The target was small ribosomal subunit protein bS6: MALRNYEVTYILDPTLGDDAVEGLKEKFSQNVSSAGGEIQDIKSWGKRRLAYELNGRLEGIYVTMRFDSDTGTAAELRRIMGLSDEVMRSMFVRTN

The starting nanobody, numbered sequentially along its chain: EVQLVESGGGLVQAGGSLRLSCVASGIIFEVFFAAWYRQPPGNERDWVATIFFAYTRYADSVKGRFTVSRDNAKNTLYLQMNSLEPEDTATYYCWDFMLDIWGQGTLVTVSS

A model of the two together, with the target as the first chain:
């Protein structure tokens, strides 16, 4: 199966400490790399105001991860993020 | 209530240009996380471009031809479409990531 180019932007609960944020970023990147995918870039945008209140929050911690994987790996990461209480929102796109 | 309204679609010849607008109300526009999608006739909705903060990304099929931008003072998101091809024919939608809401769409038809 061919690798595809993916990008996920996710918003984390703003009350998370730095160690918890870094742990989640590591966890999500390892879900990709341990399944044979490749991490191309991880960009942290920091804590930002939200356009609307989410889960009683007016802020969120934004992270964008670009990666290459097969479709199954991307689908599994989406599922894992959906089960994570710390992830308030995520957006997956395939760029190619 | 939050509303997204697209405009600017129409009929254009191949090689031409159009600029689409998406006006947003009821939202903190500076942090508006938005995307443009398009739905070709009889097909599924495809991602076109994303914008939030100073970050922009494009589908490979439109990269170099389309530019997404915003005007915070007008609460308006733009999609500048250049070098249009018949394959760009679709209804174009603006989408709000936070609320998972869509505008009504604006039809773009590119004739050869």
């Amino acid at each position: 199966m061919a690798l595809r180019n993916y990008e996920v932007t996710y918003i984390l609960d703003p009350t998370l400490g730095d160690d918890a944020v870094e742990g989640l970023k590591e966890k999500f990147s390892q879900n990709v790399s341990s399944a044979g995918g490749e991490i191309q870039d991880i960009k942290s945008w920091g804590k930002r105001r939200l356009a609307y209140e989410l889960n009683g929050r007016l802020e969120g911690i934004y992270v964008t991860m670009r990666f290459d994987s097969d479709t199954g790996t991307a689908a599994e990461l989406r599922r894992i993020m959906g089960l994570s209480d710390e992830v308030m929102r995520s957006m997956f796109v395939r760029t190619n | 209530e939050v509303q997204l309204v697209e405009s600017g679609g129409g009929l254009v010849q191949a090689g031409g240009s159009l600029r689409l607008s998406c006006v947003a109300s009821g939202i903190i526009f500076e942090v508006f996380f938005a995307a443009w999608y398009r739905q070709p006739p009889g097909n599924e909705r495809d991602w076109v471009a994303t914008i939030f903060f100073a970050y922009t990304r494009y589908a490979d099929s439109v990269k170099g031809r389309f530019t997404v931008s915003r005007d915070n003072a007008k609460n308006t998101l733009y999609l500048q479409m250049n070098s249009l091809e018949p394959e760009d024919t679709a209804t174009y939608y603006c989408w709000d990531f936070m609320l998972d809401i869509w505008g009504q769409g604006t039809l773009v038809t590119v004739s050869s």

Every verdict on binding here came from scoring a predicted interface, so structures and outcomes alike were computed rather than measured.

The first mutant was I28M/F33D/F53Y/Y55R. In the binder's CDR1, Ile28 touched target Ala51, and Phe33 lay on target Thr9, Tyr62 and Met91. In CDR2, Phe53 and Tyr55 both met target Trp45, with Tyr55 also hydrogen-bonding to target Glu7. The mutant scored far below the starting design and had no reliably predicted pose. Replacing packed aromatic rings with charges was a plausible cause, though no substitution was isolated.

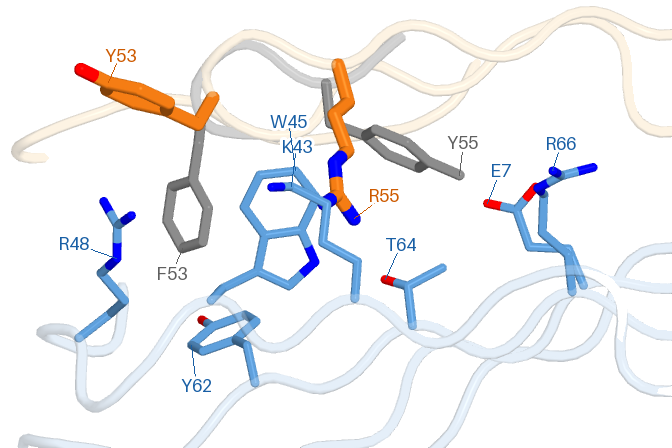
Y55R and F53Y overlaid on the earlier pose near target Glu7, Trp45 and Arg48, with old side chains gray, new ones orange and target residues blue. Here and below, any dashes link polar atoms that lie close in one sampled model; the text goes by what most predictions agree on, which may be fewer bonds.

I28F/F52Y/R57Y/F97I again changed the binder residue beside target Ala51. It also replaced Phe52, which rested on target Thr9, Trp45 and Tyr62; Arg57, salt-bridged to target Glu7; and CDR3's Phe97, which covered target Ile11 and Arg89 through Met91. This too scored far below the start. The binder could not be placed with confidence, leaving no contacts to explain why.

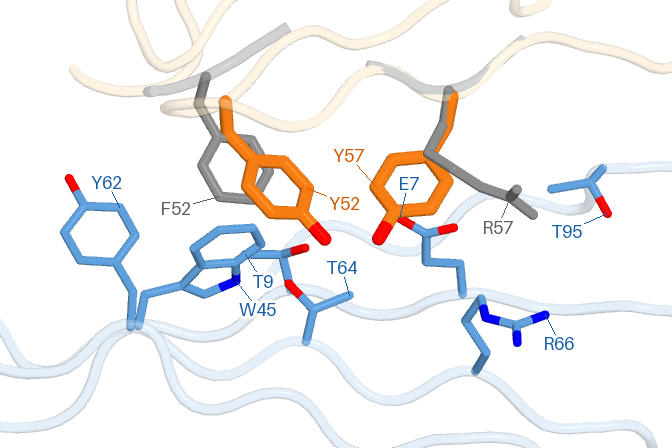
F52Y and R57Y overlaid on the earlier pose, with target Glu7, Trp45 and Arg66.

R57N/F97I revisited the binder's Phe97, over target Met91, and Arg57, which paired with target Glu7 but also sat near the like-charged target Arg66. It scored above the start and became the current lead. Asn57 hydrogen-bonded to Glu7, while the smaller Ile97 still reached target Ser90 and Met91. A neutral amide may have kept a polar link while relieving repulsion, although either substitution could have driven the gain.

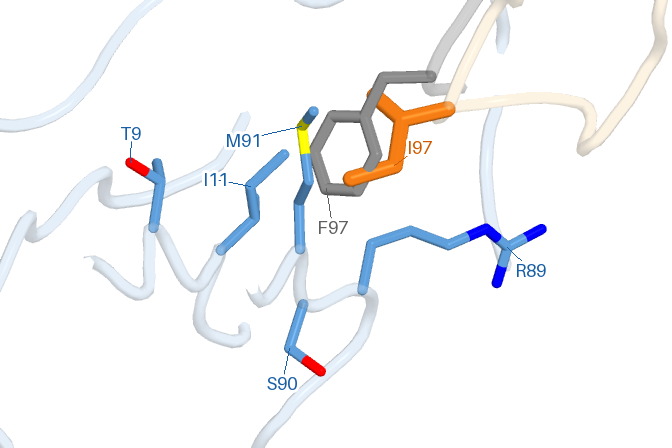
F97I beside target Ile11, Arg89, Ser90 and Met91.

Next came T56V/M98L. Binder Thr56 had no steady partner, whereas Met98 nestled against target Ile11, Leu50 and Tyr52. The pair scored far below the current lead. Val56 stayed out of contact, and Leu98 exchanged the methionine's packing for target Met91 and a backbone hydrogen bond to Tyr52. Hydrogen bonds from binder Asn57 and Asp60 also vanished, suggesting a disturbance across the interface.

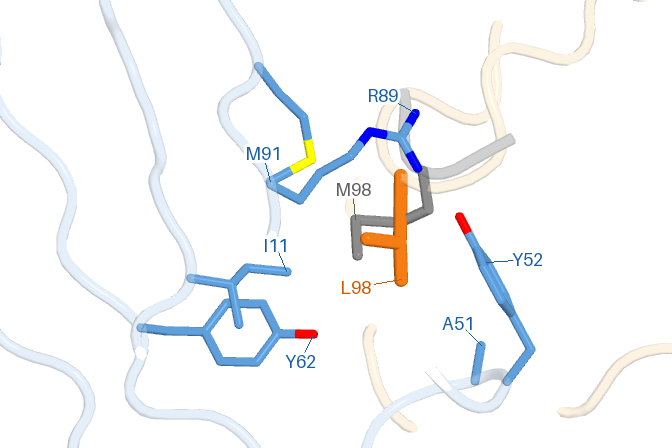
M98L near target Ile11, Tyr52 and Met91, with the old binder overlaid on the new pose.

F33Y added a hydroxyl to the binder ring lying on target Thr9, Tyr62 and Met91. It scored below the current lead. Tyr33 gained a hydrogen bond to Thr9, but the pose shifted, separating binder Phe53 from target Tyr62 and breaking Asn57's bond to target Glu7. In this background, accommodating the hydroxyl apparently cost more than it returned.

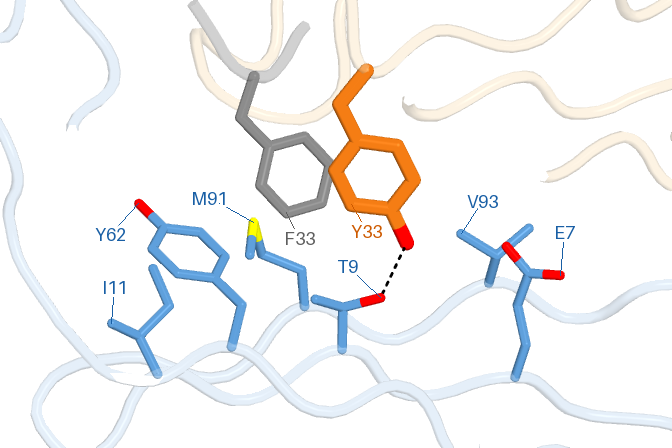
F33Y among target Glu7, Thr9, Tyr62 and Met91.

F32L/F52L/M98L/L99G spanned all three binder loops. Phe32 grazed target Ala51, Phe52 leaned on target Thr9, Trp45 and Tyr62, and both Met98 and Leu99 touched target Tyr52. Scoring above the current lead, this mutant took its place. Binder Leu52 kept Trp45 and Tyr62, Leu98 settled against target Leu50, Tyr52 and Leu54, and Gly99 made a backbone hydrogen bond to that tyrosine. Glycine's flexibility might explain why M98L fared differently here, but the four changes were not separated.

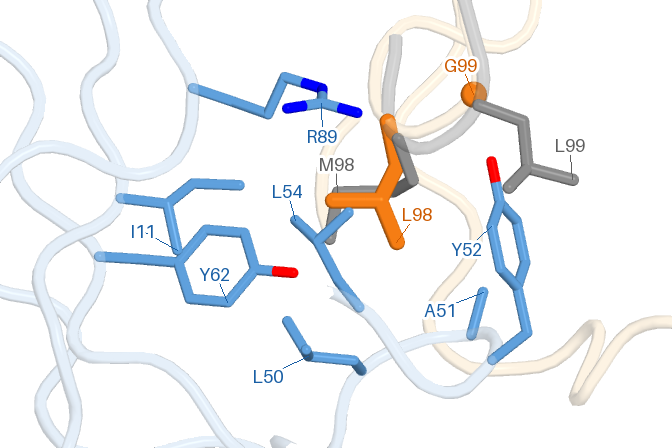
M98L and L99G with target Leu50, Tyr52, Leu54 and Arg89.

Y58N/L98F replaced the binder's Tyr58, which only brushed target Thr95, and Leu98, seated on the target loop around Tyr52. The result scored below the current lead. Asn58 found no steady partner, while Phe98 spread onto target Ile11, Ala51 and Met91. Meanwhile binder Ile28 lost its packing and backbone hydrogen bond with Ala51, so the larger ring may have crowded CDR1.

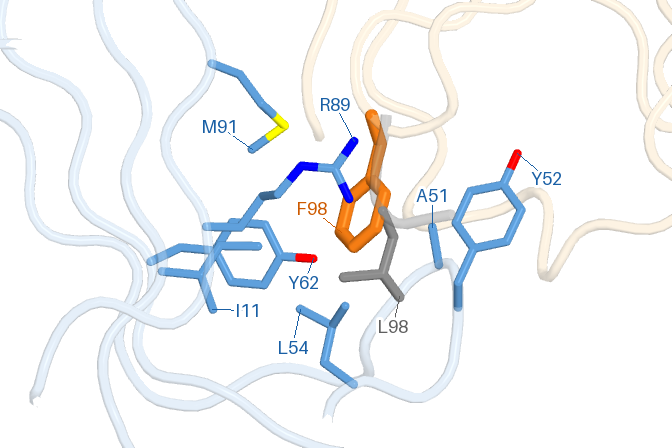
L98F amid target Ile11, Ala51, Tyr52 and Met91.

In F53D/Y55K, the binder residues changed were Phe53, against target Trp45, Arg48 and Tyr62, and Tyr55, against target Glu7 and Trp45. The mutant scored far below the current lead and yielded no trustworthy pose. The new charges looked complementary to Arg48 and Glu7, but exposed salt bridges often contribute little and probably could not replace aromatic packing around Trp45.

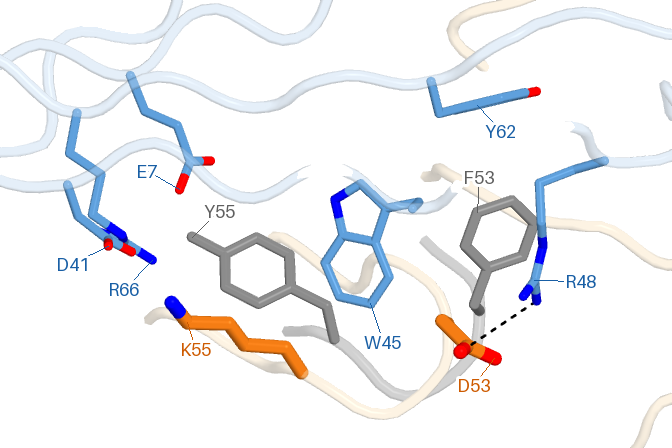
Y55K and F53D near target Glu7, Trp45, Arg48 and Tyr62.

I27F/L98F put rings in place of binder Ile27, on target Ala51 and Tyr52, and Leu98, on the same target loop. It came in below the current lead. Phe27 merely skimmed Tyr52, though Phe98 added target Ile11 and Ala51 to the leucine's contacts. Both mutants carrying Phe98 had now lost ground, hinting that broader contact there did not mean a better fit.

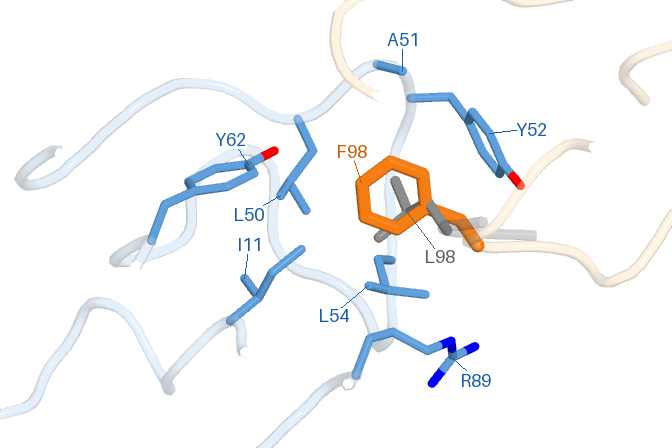
L98F against target Ile11, Leu50, Ala51, Tyr52 and Leu54.

A54D changed a CDR2 alanine with no consistent target contact. This single substitution scored above the current lead and was carried forward. Binder Asp54 made only glancing contact with target Trp45, so the contacts did not explain the improvement.

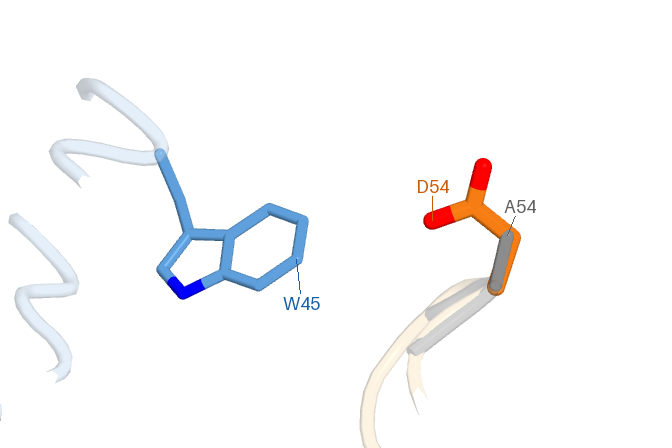
A54D beside target Trp45.

I27V/T50D/D54S/Y55W followed. Binder Ile27 touched target Tyr52, Thr50 and Asp54 lightly met target Met91 and Trp45 respectively, and Tyr55 hydrogen-bonded to target Glu7. The combination scored far below the current lead. Val27 and Ser54 kept similar contacts, and Trp55 packed broadly, but Asp50 put a negative charge near Glu7, which lost its hydrogen bonds from binder positions 55 and 57. Repulsion was a likely contributor.

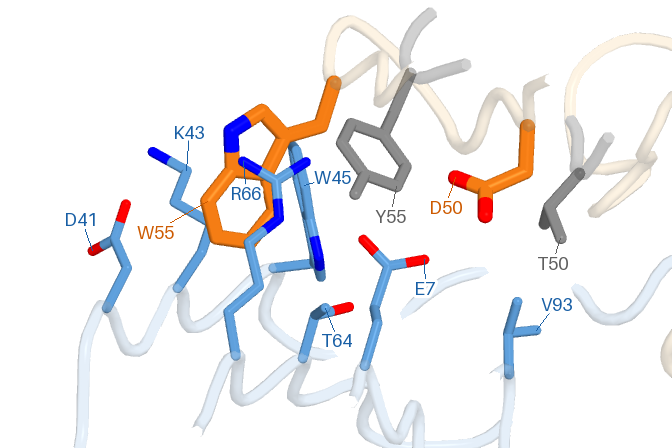
Y55W and T50D with target Glu7, Lys43, Trp45 and Arg66.

V31L/F33Y/Y55S altered the binder's Val31, on target Leu50 and Ala51; Phe33, on target Thr9 and Met91; and Tyr55, on target Glu7 and Trp45. It scored below the current lead. Tyr33 hydrogen-bonded to Glu7 and Thr9, but Leu31 had no steady contact and Ser55 retained only Trp45. Losing the large ring at position 55 may have outweighed the new bonds.

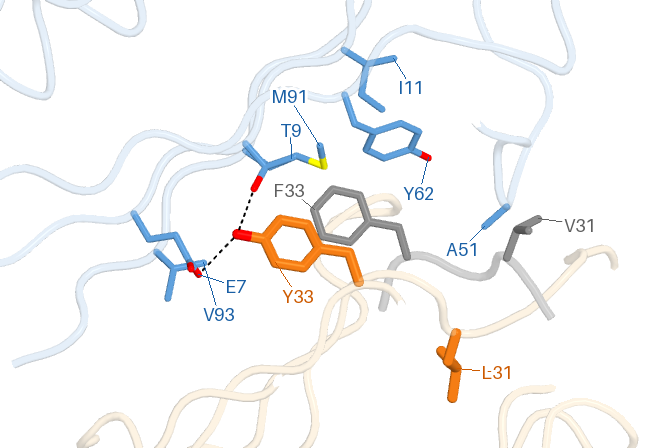
F33Y and V31L near target Glu7, Thr9, Ala51 and Met91.

F33Y/Y55W/N57S/L98E changed binder Phe33 over target Thr9, the Tyr55 and Asn57 that bonded to target Glu7, and Leu98 on the target's Tyr52 loop. It scored about level with the current lead, which was retained. Tyr33 bonded to Glu7 and Thr9, Trp55 stretched across target Lys43, Trp45 and Arg66, and Glu98 formed a salt bridge with target Arg89. Ser57 made only faint contact, and CDR1 lost some of its hold on the target loop, so gains and losses may have cancelled.

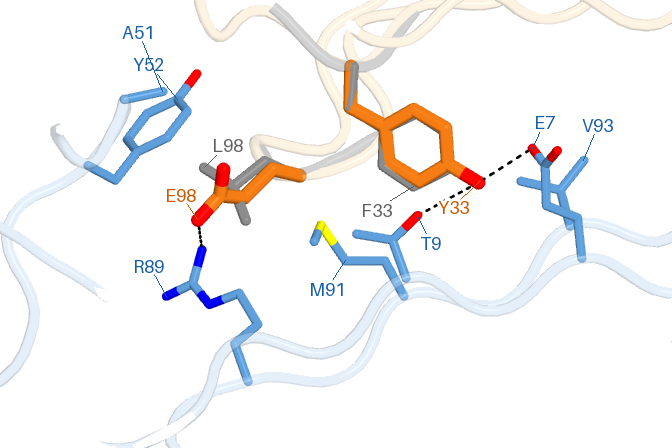
L98E and F33Y with target Glu7, Thr9 and Arg89, the old binder overlaid on the new pose.

F29I/V31L/Y55S involved binder Phe29, which had no regular partner, Val31, on target Leu50 and Ala51, and Tyr55, on target Glu7 and Trp45. Its score fell below the current lead's. Ile29 remained out of contact, Leu31 met target Arg49 and Ala51 as binder Ile28 let them go, and Ser55 did not reach Glu7. Again, serine seemed too small for that position.

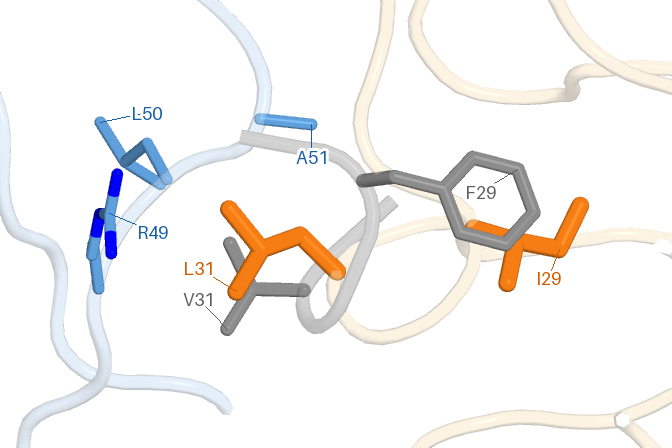
V31L and F29I alongside target Arg49, Leu50 and Ala51.

F29I/V31L/F33Y combined the same substitutions at binder Phe29 and Val31 with one at Phe33, the ring on target Thr9 and Met91. This mutant scored above the current lead and replaced it. Leu31 again took over target Arg49 and Ala51 from Ile28. Tyr33 hydrogen-bonded to target Glu7 and Thr9, binder Thr50 also bonded to Glu7, and the retained Tyr55 gained target Lys43. When F33Y was tried alone, its hydroxyl had bonded only to Thr9, so its value probably depended on reaching Glu7 with Tyr55 still in place.

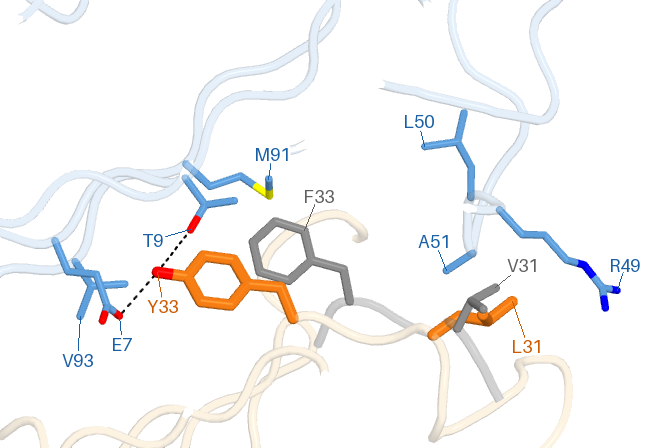
F33Y and V31L with target Glu7, Thr9, Arg49 and Ala51.

F53L/N57Y swapped the binder's Phe53, against target Trp45, Arg48 and Tyr62, and Asn57, by now only grazing target Glu7, Arg66 and Thr95. The pair scored far below the current lead. Leu53 held only Trp45, Tyr57 leaned on Arg66, and the binder shifted, losing Leu31's contacts and Tyr33's bond to target Thr9. Either the missing ring or the added bulk could have moved it.

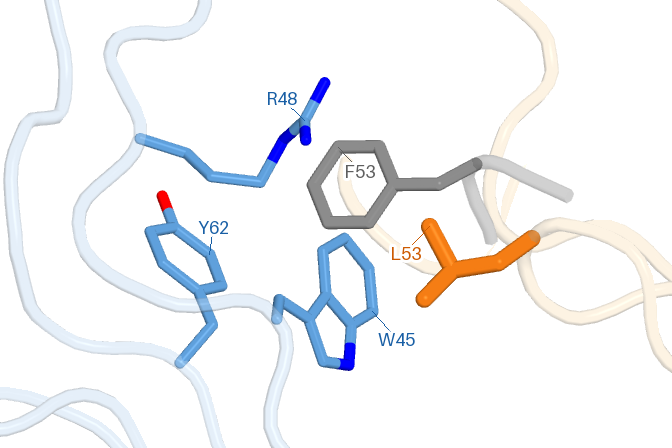
F53L among target Trp45, Arg48 and Tyr62.

L52R/F53W/D54Y/Y55M rewrote the CDR2 stretch around target Trp45, which binder Leu52, Phe53 and Tyr55 pressed against and Asp54 brushed. It scored far below the current lead, and no dependable pose emerged. Putting arginine into a largely hydrophobic cluster while reshaping its neighbours may have spoiled the fit.

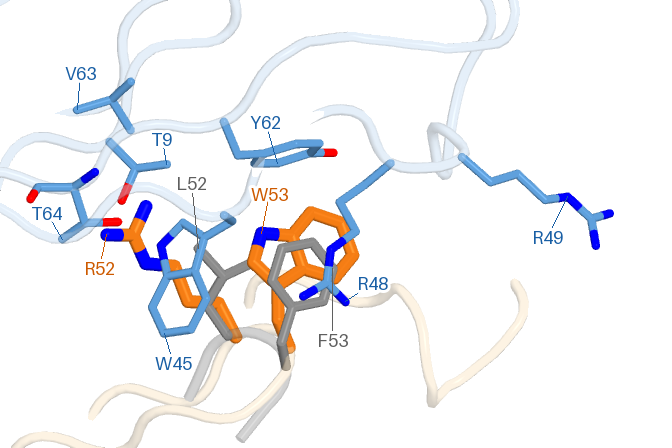
F53W and L52R overlaid on the earlier pose, near target Trp45, Arg48 and Tyr62.

The best design overall carried F29I/V31L/F32L/F33Y/F52L/A54D/R57N/F97I/M98L/L99G. It scored far above the start and had a confidently predicted interface.

Its sequence was: EVQLVESGGGLVQAGGSLRLSCVASGIIIELLYAAWYRQPPGNERDWVATILFDYTNYADSVKGRFTVSRDNAKNTLYLQMNSLEPEDTATYYCWDILGDIWGQGTLVTVSS

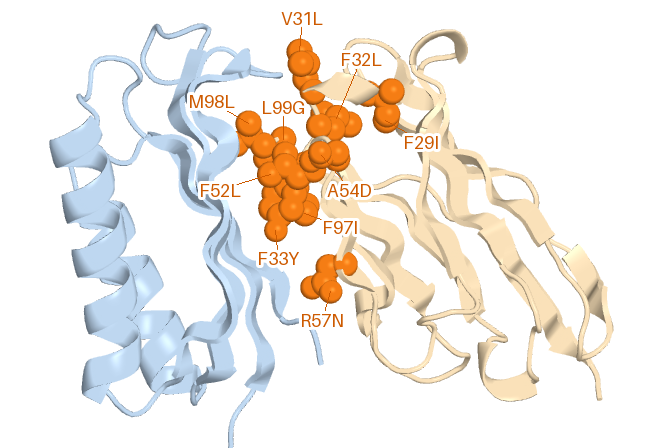
The final complex, with the target pale blue, the binder pale orange and side chains that differ from the start as orange spheres.

The predictions favored a binder that covered bS6's exposed hydrophobic residues and offered neutral hydrogen-bond donors to target Glu7. In CDR2, that meant leucine at 52 and phenylalanine at 53 against target Trp45 and Tyr62, plus a large aromatic at 55, preferably tyrosine. Binder Tyr55, Thr50 and, in a suitable background, Tyr33 all bonded to Glu7, while a small neutral residue suited position 57 near target Arg66. Aliphatic side chains at binder positions 27, 31 and 98 fitted the target loop from Arg49 to Leu54, with glycine tolerated at 99. Binder Ile97 covered target Met91, and framework Trp47 lay on target Val93 and Thr95.

The mutants the predictions disfavored included those with charges at binder positions 33, 52, 53 or 55, an acid at 50, serine at 55, tyrosine at 57 or phenylalanine at 98. These substitutions all arrived alongside others, so they are best read as cautions, especially since F33Y and M98L each appeared in both losing and winning designs.